# Shaping a minibinder against a RelE/ParE family toxin

The target is a type II toxin-antitoxin system RelE/ParE family toxin from Bacillales, or possibly one domain of it. The binder is a 72-residue miniprotein. Every structure and binding outcome here is a computational prediction, not a measurement.

Target sequence: MVKIKWSLPAVKDLEEKCTYIAQDSNEYARMFAQRIIETIESVAVFPLSGRVAPEMKNETIGEKIYSNYRIIYQINNENIEIVRIIHNARELSKLDQ

Starting design: NKEKELLLIYLDILIYIKKTEPKDEEEKKEKKKDREKIRKVFVEALNNPEKYEEKKKILKDILEKYIKKLKQ

Computed backbone of the complex, before any changes:
């Protein structure tokens, strides 16, 4: 199993998404947070299960998608660092060009 | 799972902090300071499993503080 590290930006992203969802439902915010953790755990078990982030030209930067969210991570020698958690809607608006 | 347990505690703090209306500028500053503190403590716990129980206790103490504030 590969060790997972969390960057401060990624934790802040998670916080912002969860508090946004909690405006509508605390229960959905909890479920979302648990699903994000589960998705990240799958990366720890299968680091190559994600794909290279489309806007990144670096083979060591991967992404895993859950719902409308992208979990961006960096593959290092000893760990995987969670770098960002971003909403696909921003990515889709760029792709709509 | 320790990460899920810690995450749920962290989210509860955020929810209770949001629900707690500050009485004055001092309490407003306290809420801001606590939000920054819980984020740092949470990240440290996630990245340092040997510190998990210590950091979980810190988060639980802050959670209890805001639960009490909301009930007043």
């Amino acid at each position: 199993m590969v060790k997972i590290k969390w960057s401060l930006p990624a934790v802040k992203d998670l916080e912002e998404k969860c508090t946004y969802i909690a405006q509508d439902s605390n229960e959905y915010a909890r479920m979302f947070a648990q699903r994000i953790i589960e998705t990240i755990e799958s990366v720890a078990v299968f680091p190559l299960s994600g794909r290279v982030a489309p806007e990144m030209k670096n083979e060591t930067i991967g992404e895993k998608i859950y719902s409308n969210y992208r979990i961006i991570y960096q593959i290092n020698n000893e760990n995987i660092e969670i770098v960002r958690i971003i909403h696909n809607a921003r990515e889709l608006s760029k792709l709509d060009q | 799972n320790k990460e899920k347990e810690l995450l749920l505690i962290y989210l509860d703090i955020l929810i209770y902090i949001k629900k707690t209306e500050p009485k004055d500028e001092e309490e407003k500053k306290e809420k801001k300071k606590d939000r920054e503190k819980i984020r740092k403590v949470f990240v440290e716990a996630l990245n340092n499993p040997e510190k998990y129980e210590e950091k979980k206790k810190i988060l639980k103490d802050i959670l209890e503080k805001y639960i009490k504030k909301l009930k007043q």

The starting design rests two helices against the target. The first runs along the target's helical surface, from Glu41 and Ile37 past Arg30 to Glu15. The second offers Arg35 and Arg39 to that same Glu15, covers the target's Val11, and reaches a strand at Lys5 and Trp6.

Each mutant is built on the best design so far, the incumbent, and compared with it.

## 1. Positions 3, 8, 18 and 47

The first mutant changes glutamate 3 to phenylalanine, leucine 8 to glutamine, lysine 18 to isoleucine and asparagine 47 to aspartate. Glu3 sits near the target's like-charged Glu41, Leu8 lies against Arg30 and Gln34, and Lys18 grazes Thr19 and Gln23. Asn47 touches Lys5 and hydrogen-bonds to the Trp6 backbone.

Following these mutations, the binder is predicted to bind more weakly. Ile18 meets the target's Thr19, but Phe3 finds no steady partner, and Gln8 and Asp47 only brush the surface. The lost backbone hydrogen bond is one plausible cause among several.

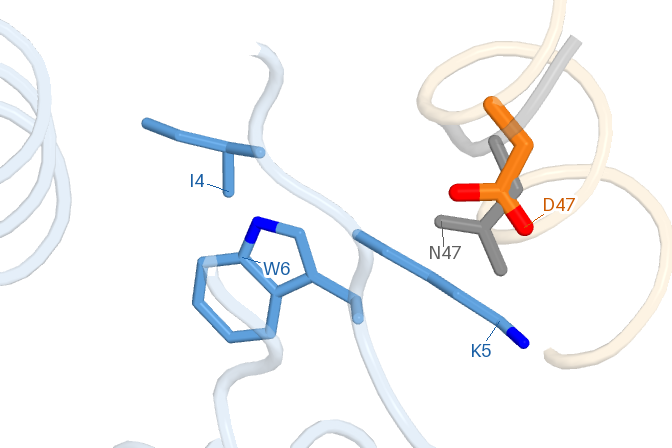
Asparagine 47 to aspartate beside the target's Ile4, Lys5 and Trp6, with the old side chain gray, the new one orange and target residues blue. Throughout, dashed lines are the polar contacts of just the one model drawn; some don't hold up in repeat predictions, and the text doesn't count them.

## 2. Positions 11 and 47

Leucine 11 and asparagine 47 both go to tryptophan. Leu11 rests on the target's Cys18 and Ala33, while Asn47 holds the strand.

When this pair is introduced, predicted binding is greatly weakened. No reliable bound arrangement emerges, so there are no new contacts to read. Either bulky ring might be hard to accommodate.

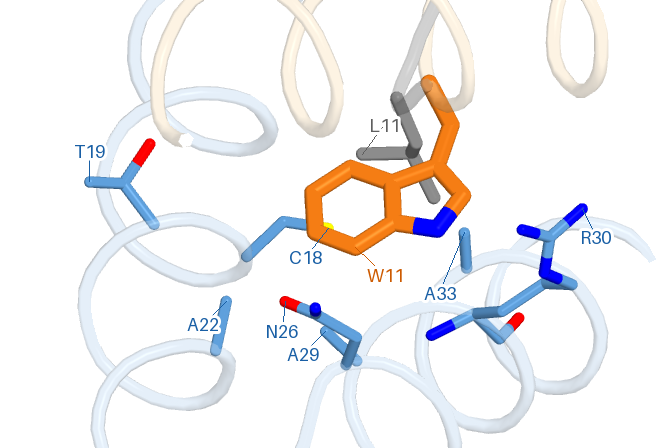
Leucine 11 to tryptophan, with the target's Cys18, Ala29, Arg30 and Ala33.

## 3. Positions 1, 7, 8 and 12

This mutant takes asparagine 1 to tyrosine, leucine 7 to isoleucine, leucine 8 to histidine and aspartate 12 to isoleucine. Asn1 hydrogen-bonds to the target's Glu41, Leu7 covers Ala33 and Ile37, Leu8 touches Arg30 and Gln34, and Asp12 forms a salt bridge with Arg30.

From what the model says, the combination likely diminishes binding. Ile7 keeps only the target's Ile37 and His8 only Arg30. Tyr1 hardly reaches Glu41, and Ile12 has no stable contact. Giving up polar pairings without gaining packing may explain the decline.

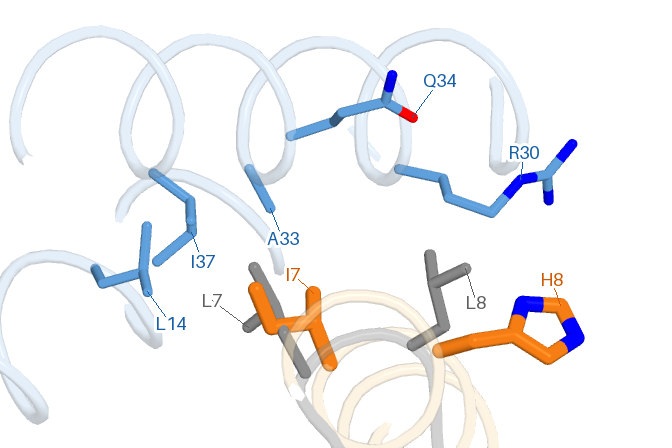
Leucine 7 to isoleucine and leucine 8 to histidine, near the target's Arg30, Ala33, Gln34 and Ile37.

## 4. Positions 14 and 39

Here the mutations are leucine 14 to phenylalanine and arginine 39 to serine. The binder's Leu14 touches the target's Glu15 and Thr19, and Arg39 makes a salt bridge with Glu15.

For this variant, the modelled interface binds worse. Phe14 keeps the target's Glu15 but loses Thr19, while Ser39 touches Lys12 and hydrogen-bonds to Glu15. The ring may fit poorly, or serine may cover too little surface.

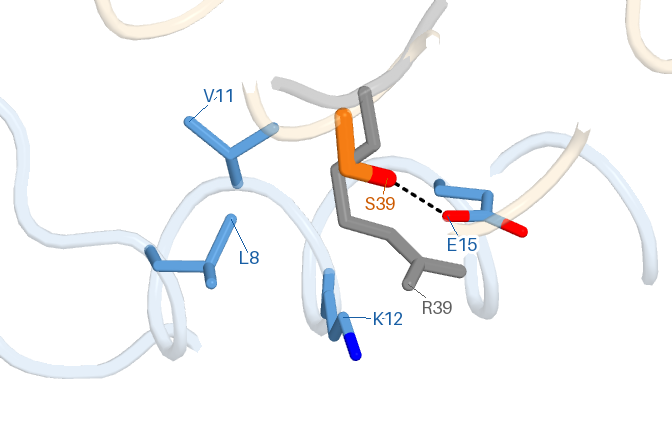
Arginine 39 to serine, with the target's Leu8, Val11, Lys12 and Glu15.

## 5. Positions 3 and 10

Next come glutamate 3 to alanine and tyrosine 10 to phenylalanine. Glu3 is the acid near the target's Glu41, and Tyr10 hydrogen-bonds to Glu15.

If we introduce both, the prediction is tighter binding, and this mutant becomes the incumbent. Ala3 lightly touches the target's Ile37 and Glu41, and Phe10 leans on Glu15. Relief of charge repulsion could be the benefit, as could the ring's packing. The two are not separated.

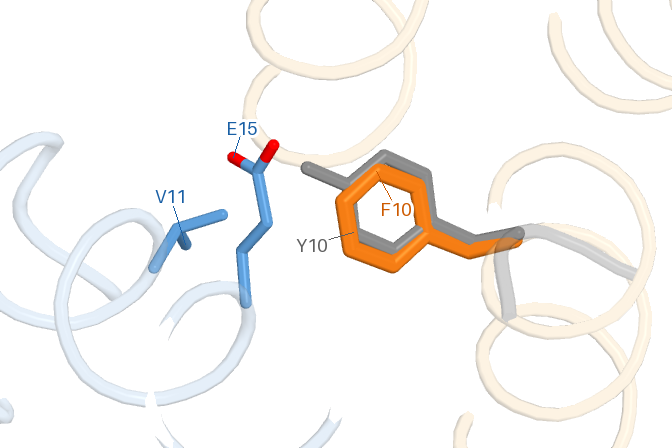
Tyrosine 10 to phenylalanine, beside the target's Val11 and Glu15.

## 6. Positions 35, 43, 46 and 47

The second helix receives arginine 35 to glutamine, valine 43 to threonine, leucine 46 to valine and asparagine 47 to aspartate. On the target, Arg35 pairs with Glu15, Val43 covers Leu8 and Val11, Leu46 touches Trp6, and Asn47 binds the strand.

With these included, the binder is expected to fall far behind the incumbent. The model cannot place it with confidence. Disturbing charge pairing, nonpolar packing and a backbone hydrogen bond together probably leaves this helix little to hold.

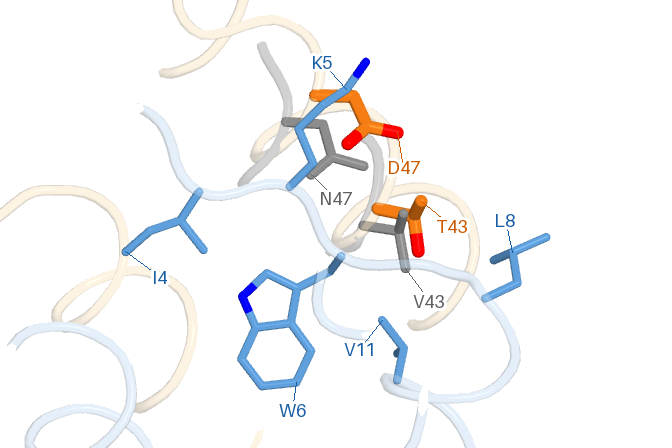
Valine 43 to threonine and asparagine 47 to aspartate, near the target's Lys5, Trp6, Leu8 and Val11.

## 7. Positions 12 and 46

This mutant changes aspartate 12 to tyrosine and leucine 46 to phenylalanine. Asp12 pairs with the target's Arg30, and Leu46 rests on Trp6.

Following these mutations, predicted binding is weaker. Phe46 reaches the target's Ile4 as well as Trp6, but Tyr12 makes no lasting contact. As in mutant 3, losing the salt bridge is a suspect, though neither mutant isolates it.

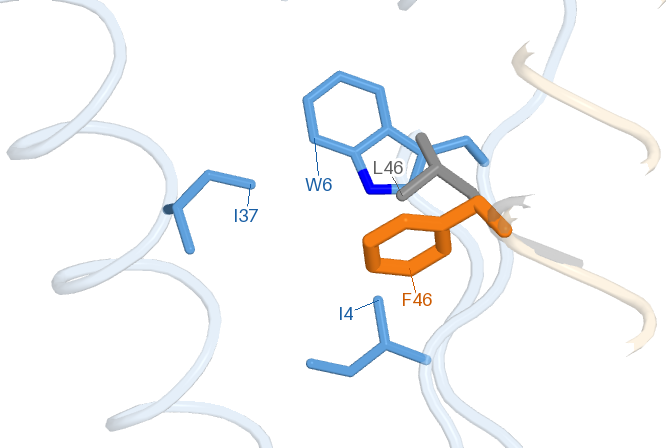
Leucine 46 to phenylalanine, with the target's Ile4, Trp6 and Ile37.

## 8. Position 8

The sole mutation is leucine 8 to alanine, at a site touching the target's Arg30 and Gln34.

When it is introduced, computed binding is essentially unchanged, and the incumbent stays. Ala8 has no steady contact, which suggests that leucine gains little from these polar neighbors.

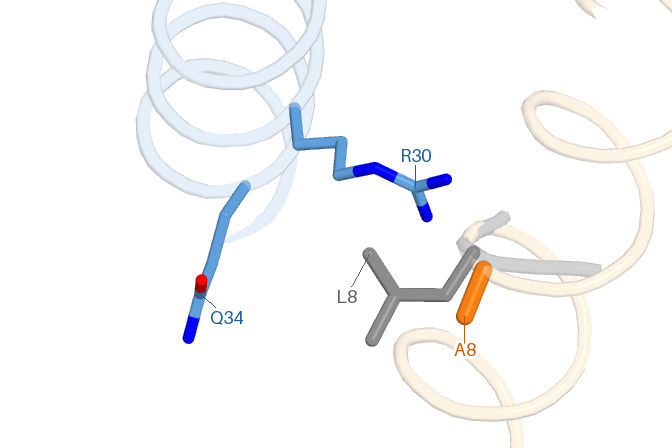
Leucine 8 to alanine, beside the target's Arg30 and Gln34.

## 9. Positions 39 and 43

Now the mutations are arginine 39 to isoleucine and valine 43 to leucine. In the incumbent, Arg39 lies across the target's Val11 and Lys12 and pairs with Glu15. Val43 touches the target's Leu8 and Val11.

The model says this pair likely enhances binding, making it the new incumbent. Ile39 touches the same residues as the arginine, without the salt bridge, and Leu43 extends its reach to the target's Trp6 and Ser7. Fuller cover of this largely nonpolar patch plausibly outweighs the lost charge pair.

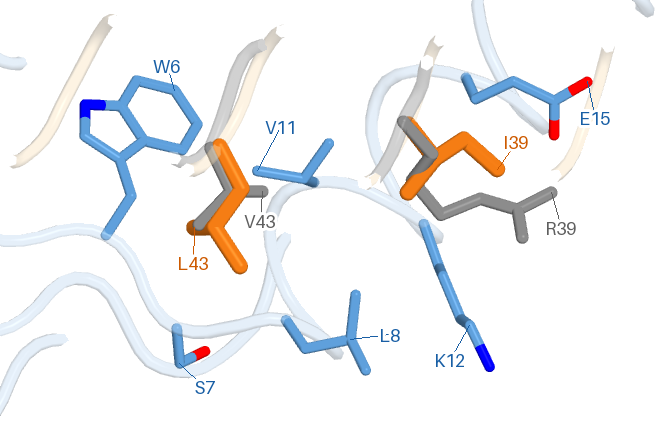
Arginine 39 to isoleucine and valine 43 to leucine, with the target's Trp6, Ser7, Leu8, Val11, Lys12 and Glu15.

## 10. Position 47

This time the mutation is asparagine 47 to leucine. Asn47 sits against the target's Lys5 and Trp6, hydrogen-bonding to the latter's backbone.

For this variant, the interface is predicted to bind far worse, with no dependable pose. Leucine is similar in size but has no side-chain hydrogen-bonding groups, so the amide seems to matter. That fits the earlier setbacks involving aspartate and tryptophan here.

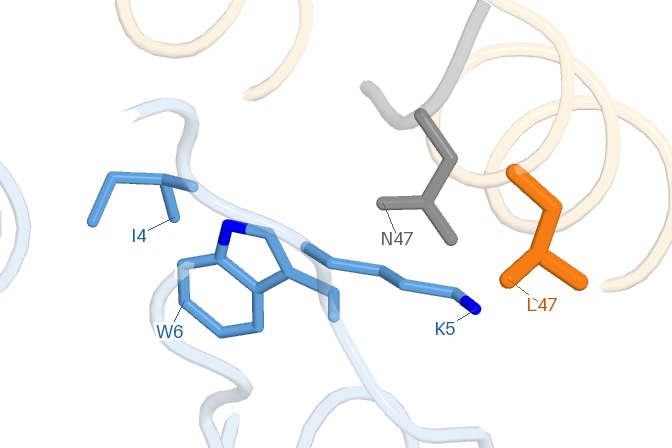
Asparagine 47 to leucine, beside the target's Ile4, Lys5 and Trp6.

## 11. Position 11

Here we change leucine 11 to tyrosine. Leu11 nestles against the target's Cys18, Arg30 and Ala33.

With tyrosine, we see looser binding in the model. Tyr11 hydrogen-bonds to the backbone of the target's Asn26 and touches Ala29 and Arg30, but leaves Cys18 and Ala33. The binder's Ile15 also loses Asn26, and Ile39 loses Val11. The ring may be too large to let the helices settle.

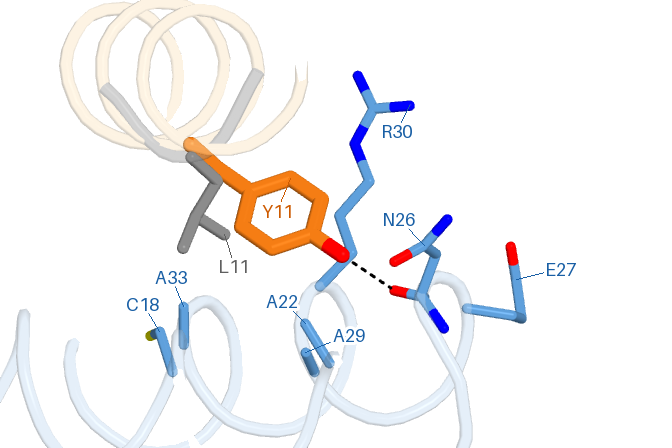
Leucine 11 to tyrosine, with the target's Cys18, Asn26, Ala29, Arg30 and Ala33.

## 12. Position 7

This mutant takes leucine 7 to alanine. Leu7 covers the target's Ala33 and Ile37.

As long as Ala7 is included, the binder is expected to outbind the incumbent, so the mutation is kept. Ala7 touches only Ile37, but the binder's Lys4 gains packing against the target's Gln34 and Ile37. A smaller side chain may let the helix sit closer.

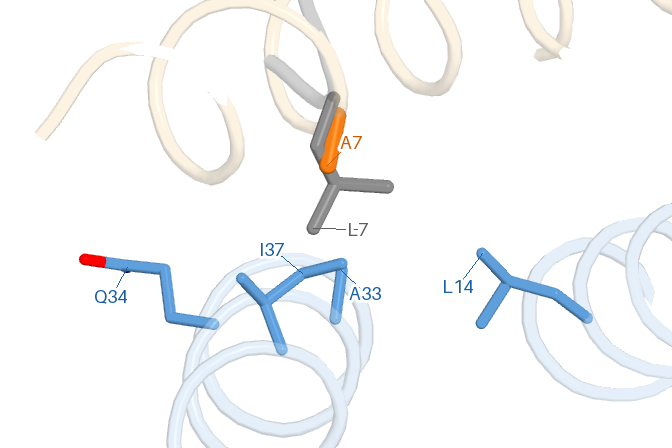
Leucine 7 to alanine, near the target's Ala33, Gln34 and Ile37.

## 13. Positions 4, 11, 35 and 42

The mutations are lysine 4 to isoleucine, leucine 11 to alanine, arginine 35 to lysine and phenylalanine 42 to leucine. On the target, Lys4 touches Gln34 and Ile37 and pairs with Glu38, while the binder's Leu11 meets Cys18, Ala29 and Arg30. Arg35 pairs with Glu15, and Phe42 covers the target's Val11 and Leu14.

Following these changes, the binder is predicted to bind more strongly and becomes the incumbent. Ile4 retains lysine's packing without its salt bridge, Ala11 touches Arg30, Lys35 still pairs with Glu15, and Leu42 keeps Val11. The binder's Ala7, Phe10 and Ile15 gain the target's Ala33, Leu14 and Arg30, respectively. This suggests a closer fit, though no single mutation can take the credit.

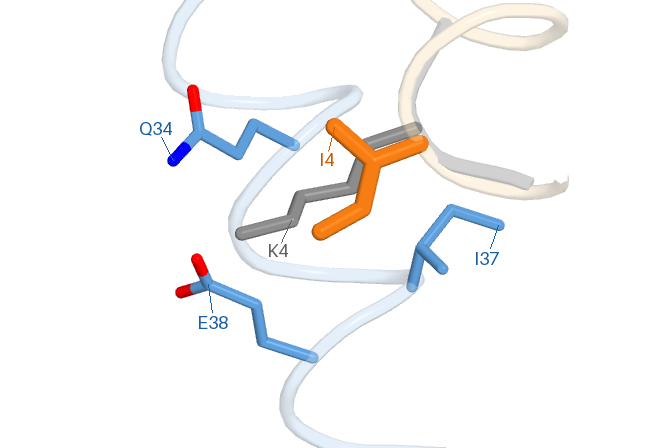
Lysine 4 to isoleucine, with the target's Gln34, Ile37 and Glu38.

## 14. Positions 10 and 14

This mutant combines phenylalanine 10 to tyrosine with leucine 14 to glutamine. Both old residues lean on the target's Glu15, and Phe10 also touches the target's Leu14.

When the pair is introduced, modelled binding is sharply weakened. Tyr10 keeps the ring's contacts, while Gln14 touches the target's Glu15 and Cys18 and hydrogen-bonds to Thr19. The binder's Leu43 loses Ser7. These contacts hardly explain so large a drop, although burying polar groups may be costly.

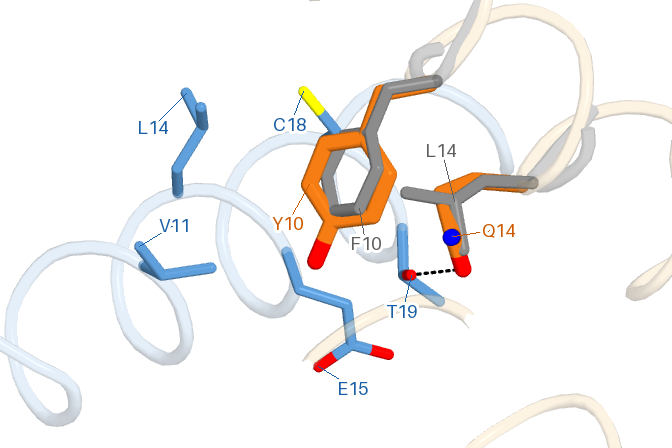
Phenylalanine 10 to tyrosine and leucine 14 to glutamine, near the target's Leu14, Glu15, Cys18 and Thr19.

## 15. Position 39

The mutation is isoleucine 39 to proline. Ile39 spans the target's Val11, Lys12 and Glu15.

From what the model says, this likely has no real effect on binding, and the incumbent stays. Pro39 keeps only Lys12. Proline often disrupts helices, so the tolerance is surprising, and it hints that isoleucine's extra contacts are dispensable.

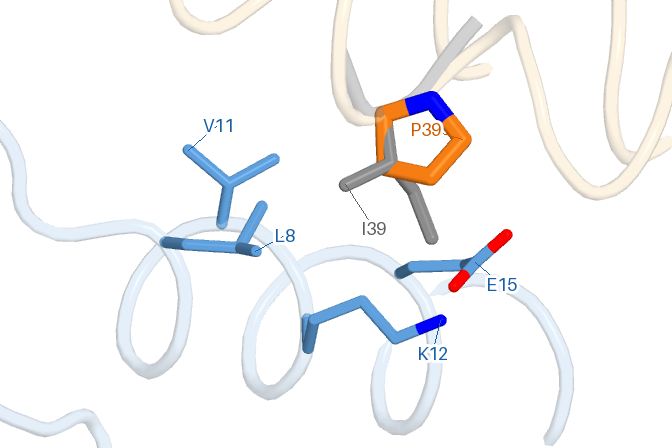
Isoleucine 39 to proline, with the target's Leu8, Val11, Lys12 and Glu15.

## 16. Position 19

Here we change lysine 19 to arginine. Lys19 just skims the target's Asn26.

For this variant, the predicted interface binds no differently, so the incumbent is retained. Arg19 makes the same glancing contact, as might be expected when one long, positive side chain replaces another at the rim.

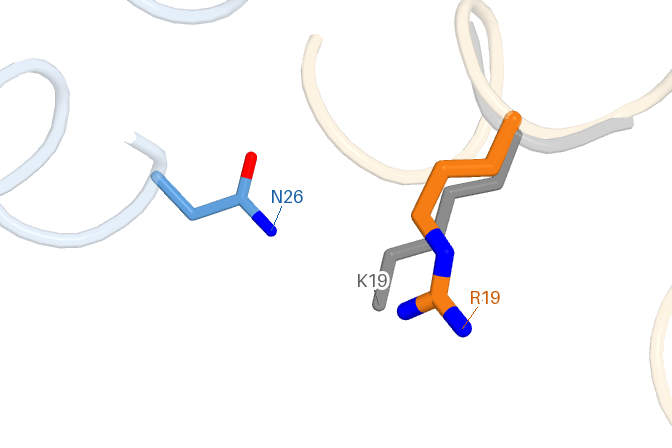
Lysine 19 to arginine, beside the target's Asn26.

## What this target wants

The best design is mutant 13, which also carries the mutations of mutants 5, 9 and 12. It is predicted to bind far better than the start, with a confidently modelled interface.

Final design: NKAIELALIFADILIYIKKTEPKDEEEKKEKKKDKEKIIKVLLEALNNPEKYEEKKKILKDILEKYIKKLKQ

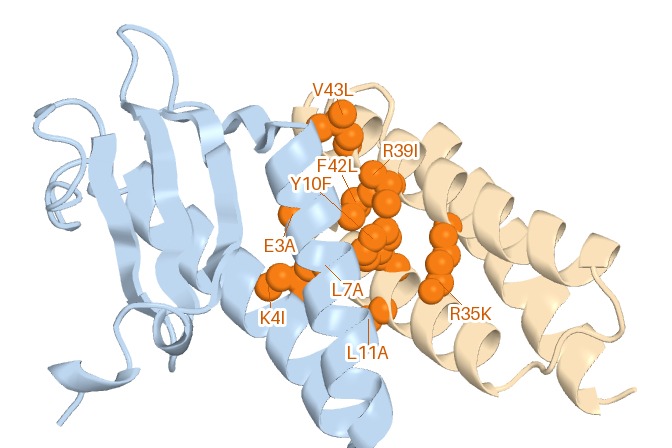
The final complex, with the target pale blue, the binder pale orange and side chains that differ from the start as orange spheres.

On the binder's first helix, the predictions favor compact, nonpolar side chains along the target's Arg30-to-Glu38 stretch: Ile4, Ala7 and Ala11, with uncharged Ala3 nearby. Only Ala7's benefit is shown alone. They also favor keeping Phe10 and Leu14 against the target's Glu15, and Asp12 paired with Arg30.

On the second helix, they favor a positive residue at 35 for the target's Glu15, and leucines at 42, 43 and 46 over the patch around Trp6 and Val11. The clearest preference is for Asn47, with its hydrogen bond to the target's backbone. Binder positions 8, 19 and 39 show some freedom, accepting alanine, arginine and proline, respectively.

The predictions argue against replacing Asn47, putting a large aromatic ring at 11, or making 10 and 14 more polar together.